Student: An isoleucine on a helix of the target, adenosylmethionine decarboxylase from Chloroflexota, meets both helices of this 77-residue minibinder.

The target sequence is: MLHVMLDLYGCNAELLADEALLRQVLNEYPTRIGMVKVSPVELRDIKTSNPLDDGFSGFVIIATSHISLHAWPPYGMVNIDIFSCEDFDAQETIIYAQTMFQTDDVEIHAVERALRSPRMSTKLAMQR

The starting binder is: GFDIAEFRRLRRRLRRLWARAMELYLALDGPSPARRKRLEEQVLATFRQAKEVKEKMRALGMVDPYRNVYQDEKYDQ

Structure prediction before any mutation:
Amino acid sequence: MLHVMLDLYGCNAELLADEALLRQVLNEYPTRIGMVKVSPVELRDIKTSNPLDDGFSGFVIIATSHISLHAWPPYGMVNIDIFSCEDFDAQETIIYAQTMFQTDDVEIHAVERALRSPRMSTKLAMQR
Amino acid sequence: GFDIAEFRRLRRRLRRLWARAMELYLALDGPSPARRKRLEEQVLATFRQAKEVKEKMRALGMVDPYRNVYQDEKYDQ
Repeated sequence: MLHVMLDLYGCNAELLADEALLRQVLNEYPTRIGMVKVSPVELRDIKTSNPLDDGFSGFVIIATSHISLHAWPPYGMVNIDIFSCEDFDAQETIIYAQTMFQTDDVEIHAVERALRSPRMSTKLAMQR
Repeated sequence: GFDIAEFRRLRRRLRRLWARAMELYLALDGPSPARRKRLEEQVLATFRQAKEVKEKMRALGMVDPYRNVYQDEKYDQ
């Protein structure tokens, strides 16, 4: 199972505060990685006692996994998690996020995990 | 002092670079694998150019280059 984690820095803060854009990103990301949504997008406006920690948190469930997003407009930062049993193009996910949030600065973590999962064995046998 | 004319010029260039990145990204959906690869390289090159512009704006002594870049629309032509 591939798990891609993106930390985007120096983003356009106006875009990170734009709830409609964040919802659009969560709606479009599954299509960009060849996946199908199985739930509506969930997105929450987060207010805390410290306005510097204000932001948005959201996710979308896809058939075999999920995509989540946390946007922090005061810091110009967004965190994105993409976890899937199906293969996807990690570079396309990175380019999409950088384009949509207007940043040249991304921290990328990608891991192959759940290597002993019975689902992985069945999935690999079916892909042959 | 702060060079407002140079700041405005750099901000306009940065906005054009992001508009170009979006145009190139939207063009990825139709072409052959080879052409798509070349378009991806152009998107990545556009990201590097945007980094260079932001570095120049930061060197002008901007306190919050991201906020000033995107929120100061009255200085755009």

Tutor: That is target Ile95. All structures and binding effects here are inferred by computation, not observed. Each variant is compared with its parent, the best design so far.

Student: Binder Lys51, Tyr66 and Tyr70 touch target Asp104, Gly10 and Glu14, respectively. What about glutamate in place of Lys51 and phenylalanine in place of both tyrosines?

Tutor: Predicted binding is greatly reduced, and no reliable complex emerges. Glutamate may repel target Asp104, but the edits cannot be separated.

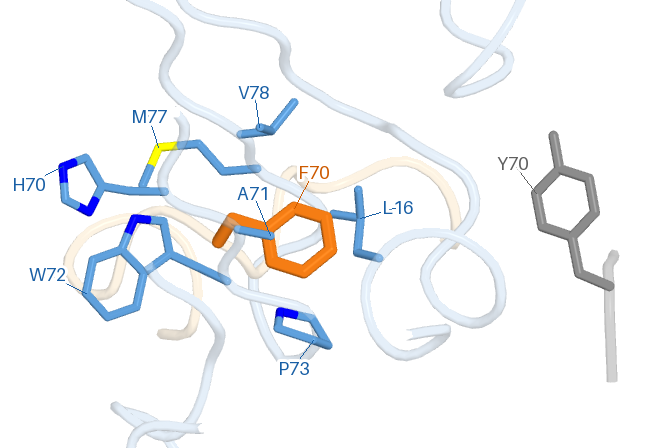
Phenylalanine (orange) in place of Tyr70 (gray), on the parent's pose, with target residues including His70, Trp72 and Pro73 in blue. In every panel, a dashed line is a polar contact in that particular model; the text counts only contacts that most of the models share.

Student: Tyr25, on the binder's first helix, hydrogen-bonds to target Arg32 and lies against Ile95, Tyr96 and Thr99. And asparagine in its place?

Tutor: This variant is predicted to bind much worse and cannot be placed with confidence. A short, polar amide probably suits this largely nonpolar patch poorly.

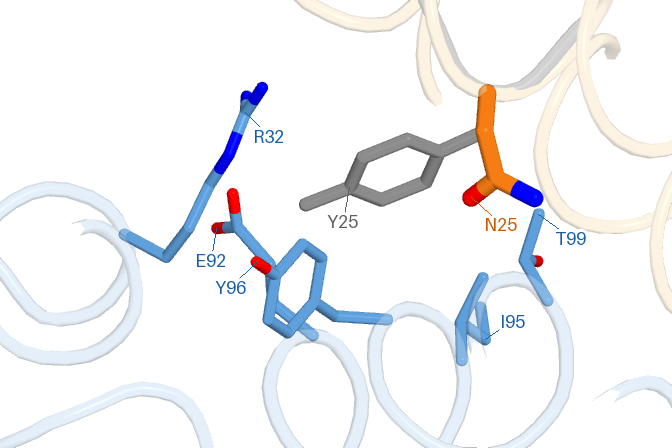
Asparagine in place of Tyr25, on the parent's pose, near target Arg32, Ile95, Tyr96 and Thr99.

Student: Glu40, on the second helix, hydrogen-bonds to target Gln91 and sits near Asp89. What does lysine in its place do?

Tutor: Predicted binding is improved, and this becomes the parent. Lys40 forms a salt bridge with target Glu92 and leans on Ile95. Reversing the charge likely turns repulsion into attraction at this acidic patch.

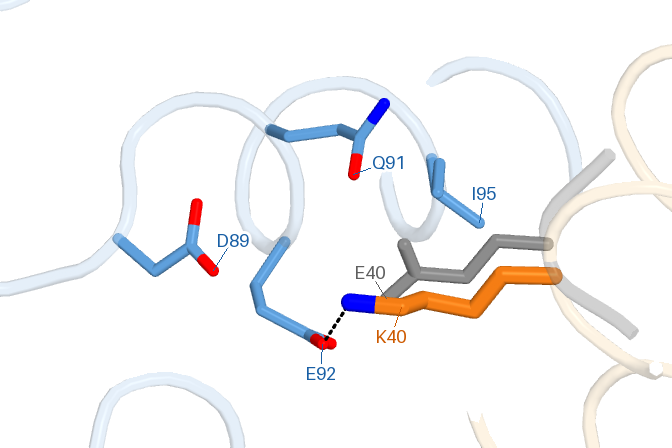
Lysine in place of Glu40, with target Asp89, Gln91, Glu92 and Ile95.

Student: What about glycine in place of Arg67, a loop residue without lasting target contact?

Tutor: The edit is predicted to be beneficial and is kept. Gly67 only grazes target Gly10, and binder Lys54 loses its salt bridge to target Asp104, so the contacts do not explain the gain.

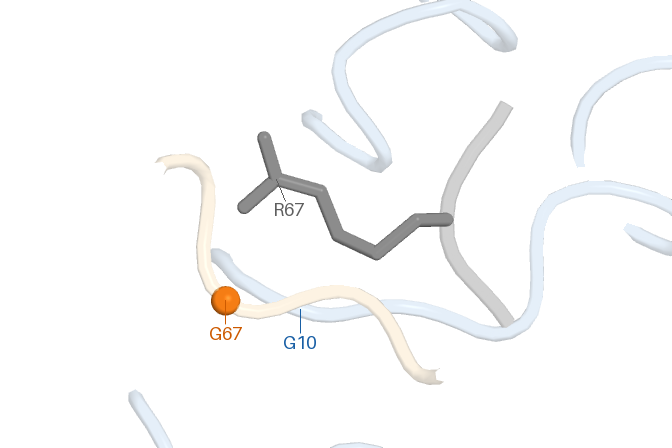
Glycine in place of Arg67, near target Gly10, with the old binder overlaid on the new pose.

Student: Binder Arg36 and Lys40 pair with target Glu92, while binder Leu44 touches target Ile95. Suppose we have lysine in place of Arg36, glutamine in place of Lys40 and serine in place of Leu44?

Tutor: By the model, that variant is far less likely to bind. Both salt bridges go, although Gln40 hydrogen-bonds to target Glu92, and Ser44 hardly reaches target Ile95. Binder Asp29 also loses its bridge to target Arg32. Lost charge pairing and lost packing may both contribute.

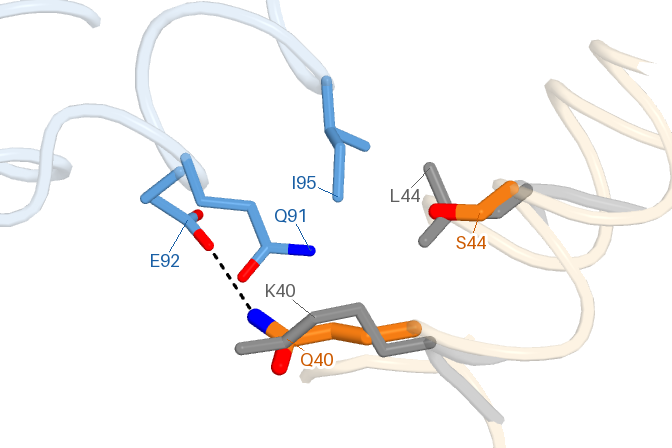
Glutamine in place of Lys40 and serine in place of Leu44, with target Gln91, Glu92 and Ile95.

Student: Binder Tyr66 now rests against target Tyr75. How does valine fare in its place?

Tutor: Predicted binding is essentially unchanged, so the parent stays. Valine keeps the contact, which apparently needs no aromatic ring.

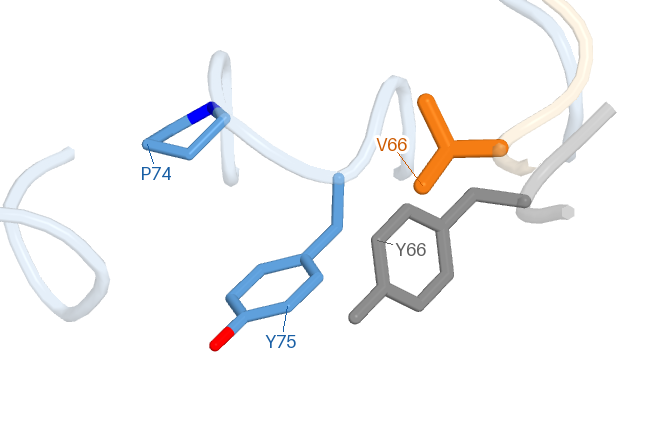
Valine in place of Tyr66, beside target Pro74 and Tyr75.

Student: And isoleucine in place of Trp18, which reaches from the first helix to target loop residues Gln102 and Thr103?

Tutor: It is predicted to bind worse. Ile18 retains only target Gln102, and despite some new contacts elsewhere, binder Phe47 loses target Ile95 and Thr99. The smaller side chain may let the binder shift.

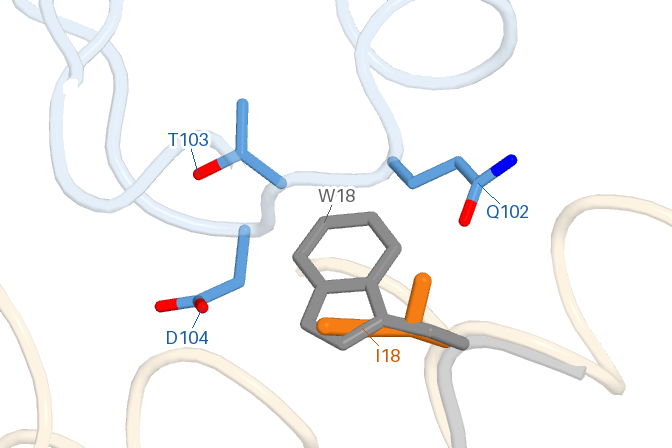
Isoleucine in place of Trp18, near target Gln102, Thr103 and Asp104, with the old binder overlaid on the new pose.

Student: Phe47, on the second helix, covers target Ile95, Gln98 and Thr99. What about serine in its place?

Tutor: That is predicted to be strongly deleterious. Ser47 makes no persistent contact, presumably being too small and polar to cover the surface the ring buries.

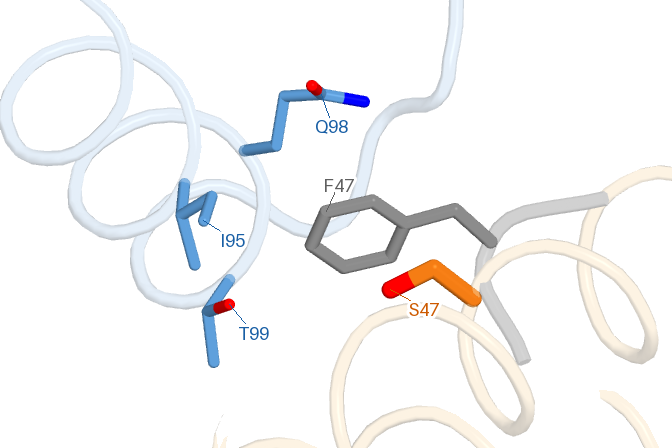
Serine in place of Phe47, with target Ile95, Gln98 and Thr99.

Student: Further along that helix, Lys54 hydrogen-bonds to the backbone of target Gly10. What happens with alanine in its place?

Tutor: Predicted binding is sharply reduced, with no trustworthy placement of the binder. Alanine's side chain cannot hydrogen-bond, so a polar anchor may be lost.

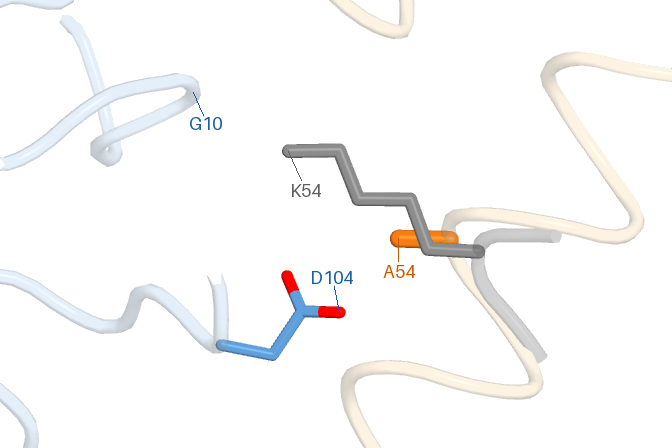
Alanine in place of Lys54, on the parent's pose, near target Gly10 and Asp104.

Student: And threonine in place of that same Lys54?

Tutor: This edit is predicted to be neutral, and lysine stays. Thr54 hydrogen-bonds to target Asp104, and binder Gln71 gains contact with target Asn12. Together with alanine, this suggests that a hydrogen bond matters more here than a charge.

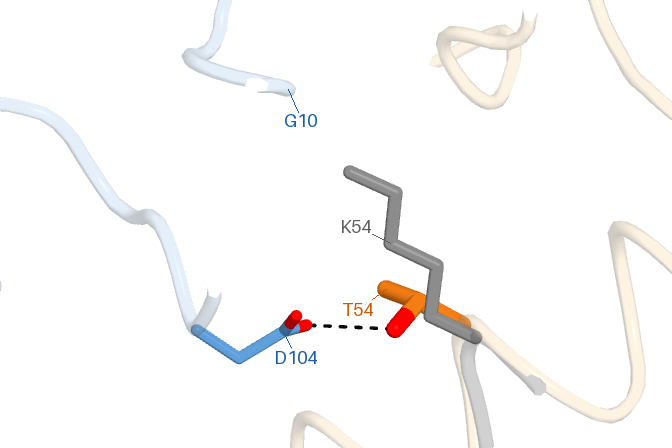
Threonine in place of Lys54, with target Gly10 and Asp104.

Student: What about glutamate in place of Ile4, alanine in place of Pro31 and isoleucine in place of Val43? Only Val43, on the second helix, brushes the target, at Ile95 and Thr99.

Tutor: The variant is predicted to bind better, and all three edits carry forward. Ile43 settles against target Ile95, while the other two still make no regular contact. The extra carbon plausibly improves packing, but its effect is not isolated.

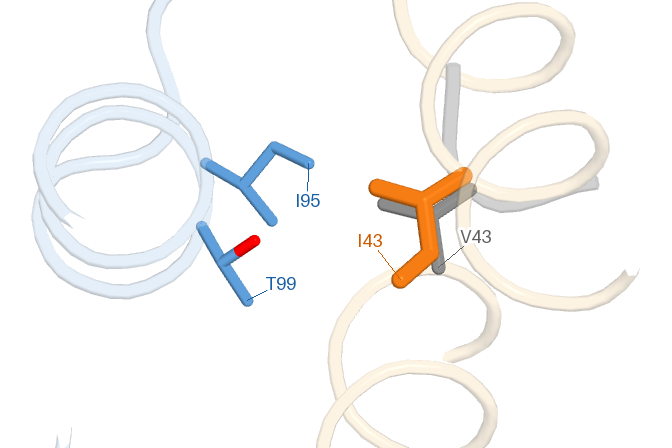
Isoleucine in place of Val43, with target Ile95 and Thr99.

Student: Consider glutamine in place of Lys40, valine in place of Leu44 and leucine in place of Tyr66. Between them, the old residues touch target Glu92, Ile95 and Tyr75.

Tutor: Binding is less likely, by the model. Gln40 keeps target Ile95 but lacks the salt bridge, Val44 falls out of contact, and Leu66 still meets target Tyr75. The first two changes seem the likelier causes.

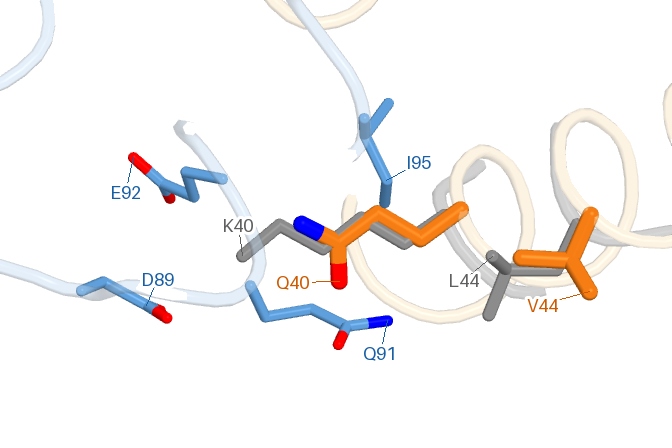
Glutamine in place of Lys40 and valine in place of Leu44, with target Asp89, Gln91, Glu92 and Ile95.

Student: Ala21, on the first helix, just reaches target Thr99. And glutamine in its place?

Tutor: Predicted binding is reduced. Gln21 touches and hydrogen-bonds to target Thr99, but binder Lys40 comes off target Ile95. The longer side chain may disturb the fit nearby.

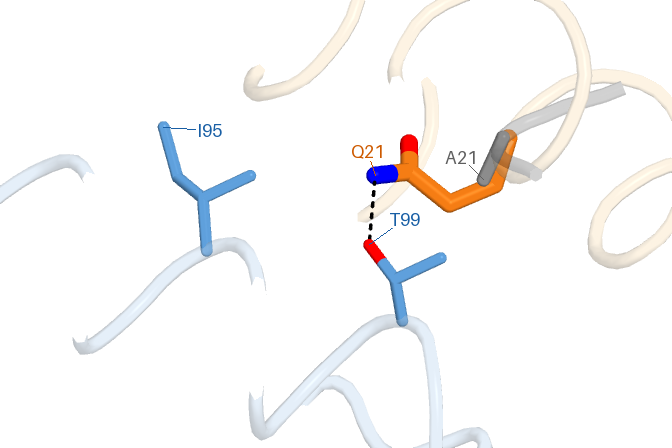
Glutamine in place of Ala21, with target Ile95 and Thr99.

Student: What about threonine in place of Tyr25, which lies across target Arg32, Ile95, Tyr96 and Thr99?

Tutor: It is predicted to bind about as well, so tyrosine stays. Thr25 keeps target Tyr96 and Thr99, hydrogen-bonding to the latter. Its methyl and hydroxyl may fit where asparagine's amide does not, though those variants have different parents.

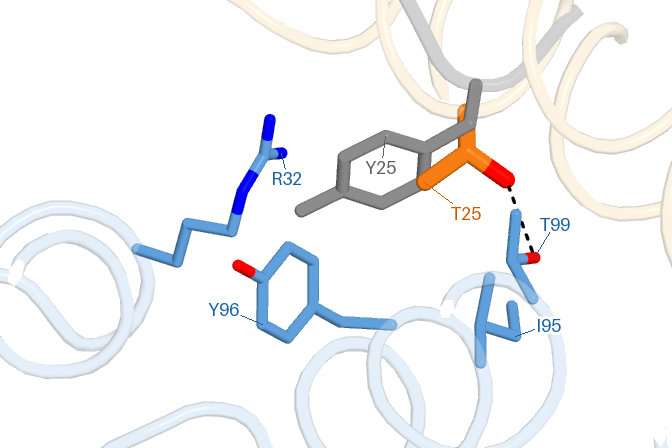
Threonine in place of Tyr25, with target Arg32, Ile95, Tyr96 and Thr99.

Student: And asparagine in place of Gln71, a loop residue with no stable target partner?

Tutor: Predicted binding is about the same, and the edit is not kept. Asn71 merely skims target Glu14, probably too lightly to matter.

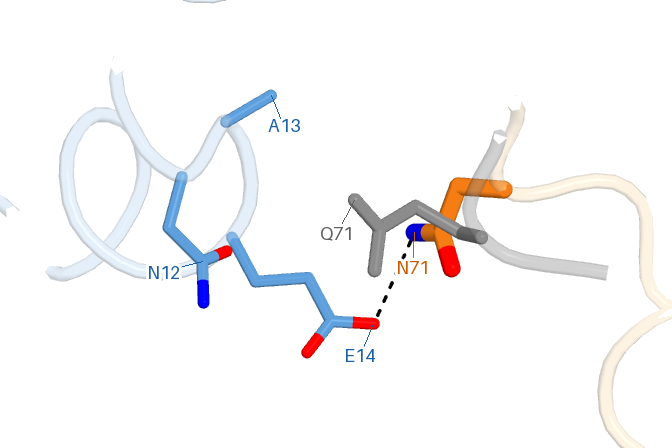
Asparagine in place of Gln71, near target Asn12, Ala13 and Glu14.

Student: Take lysine in place of Arg36, tyrosine in place of Lys40 and histidine in place of Phe47. The first two old residues bridge to target Glu92, and the third covers target Ile95, Gln98 and Thr99.

Tutor: The combination is predicted to be deleterious. Both bridges vanish, though Tyr40 hydrogen-bonds to target Glu92. His47 touches target Gln98 and hydrogen-bonds to Thr99, but it and binder Ile43 lose target Ile95. The new hydrogen bonds apparently fail to compensate.

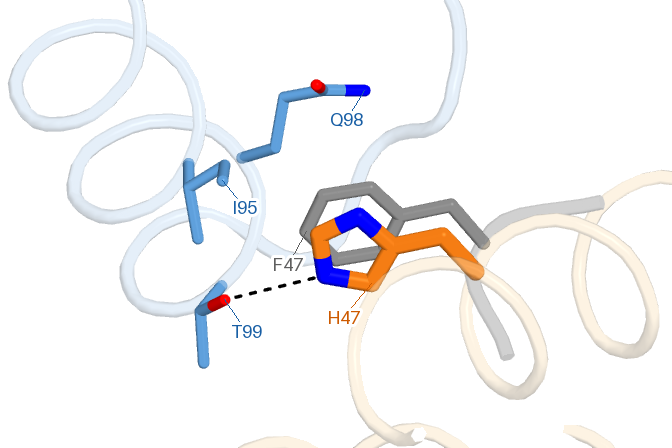
Histidine in place of Phe47, with target Ile95, Gln98 and Thr99.

Student: What of isoleucine in place of Glu4, tyrosine in place of Trp18 and alanine in place of Gln71? Only Trp18 has steady partners, target Gln102 and Thr103.

Tutor: This variant is predicted to bind worse. Tyr18 keeps both partners and adds hydrogen bonds to target Asp104, while the other two positions stay uninvolved. Binder Phe47 loses target Ile95, as it does with Ile18, which may explain the result, though no single edit can be blamed.

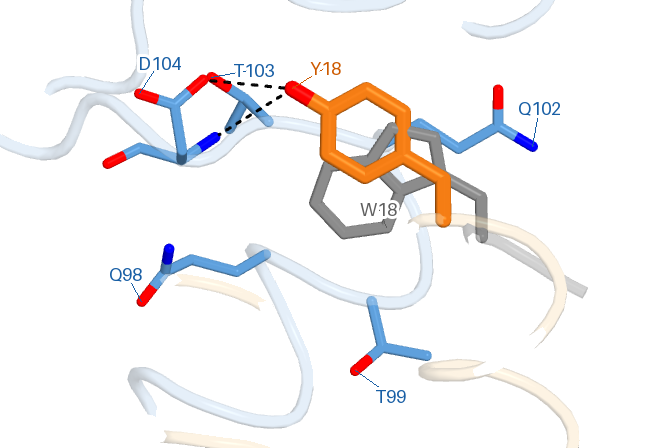
Tyrosine in place of Trp18, with target residues including Gln102, Thr103 and Asp104.

Student: Which design ranks highest overall?

Tutor: The one carrying Glu4, Ala31, Lys40, Ile43 and Gly67. It is predicted to bind far better than the start, with a confidently modelled interface.

Its sequence is: GFDEAEFRRLRRRLRRLWARAMELYLALDGASPARRKRLKEQILATFRQAKEVKEKMRALGMVDPYGNVYQDEKYDQ

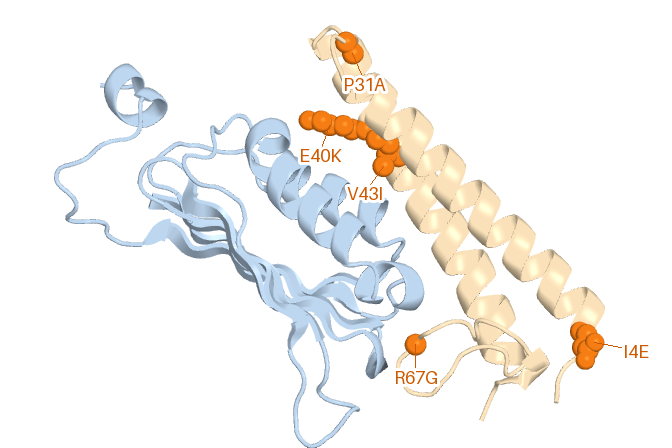
The whole final complex, with the target pale blue, the binder pale orange and side chains that differ from the start as orange spheres.

Student: So what does this target want from a binder?

Tutor: The predictions favor hydrophobic cover over target Ile95 and Thr99, supplied by binder Phe47, Leu44, Ile43, Met22 and Tyr25, with bulky Trp18 against the neighboring target loop. They favor complementary charges around it: binder Arg36 and Lys40 facing target Glu92, and binder Asp29 facing target Arg32. Binder position 54 appears to need a hydrogen-bonding side chain, and 67 prefers glycine to arginine, while threonine is tolerated at 25 and valine at 66.

In the binder, they disfavor glutamate at 40, isoleucine at 18, glutamine at 21, asparagine at 25, serine at 47 and alanine at 54. Shrinking Leu44 or making Lys51 acidic also looks risky, though that evidence comes only from combined edits.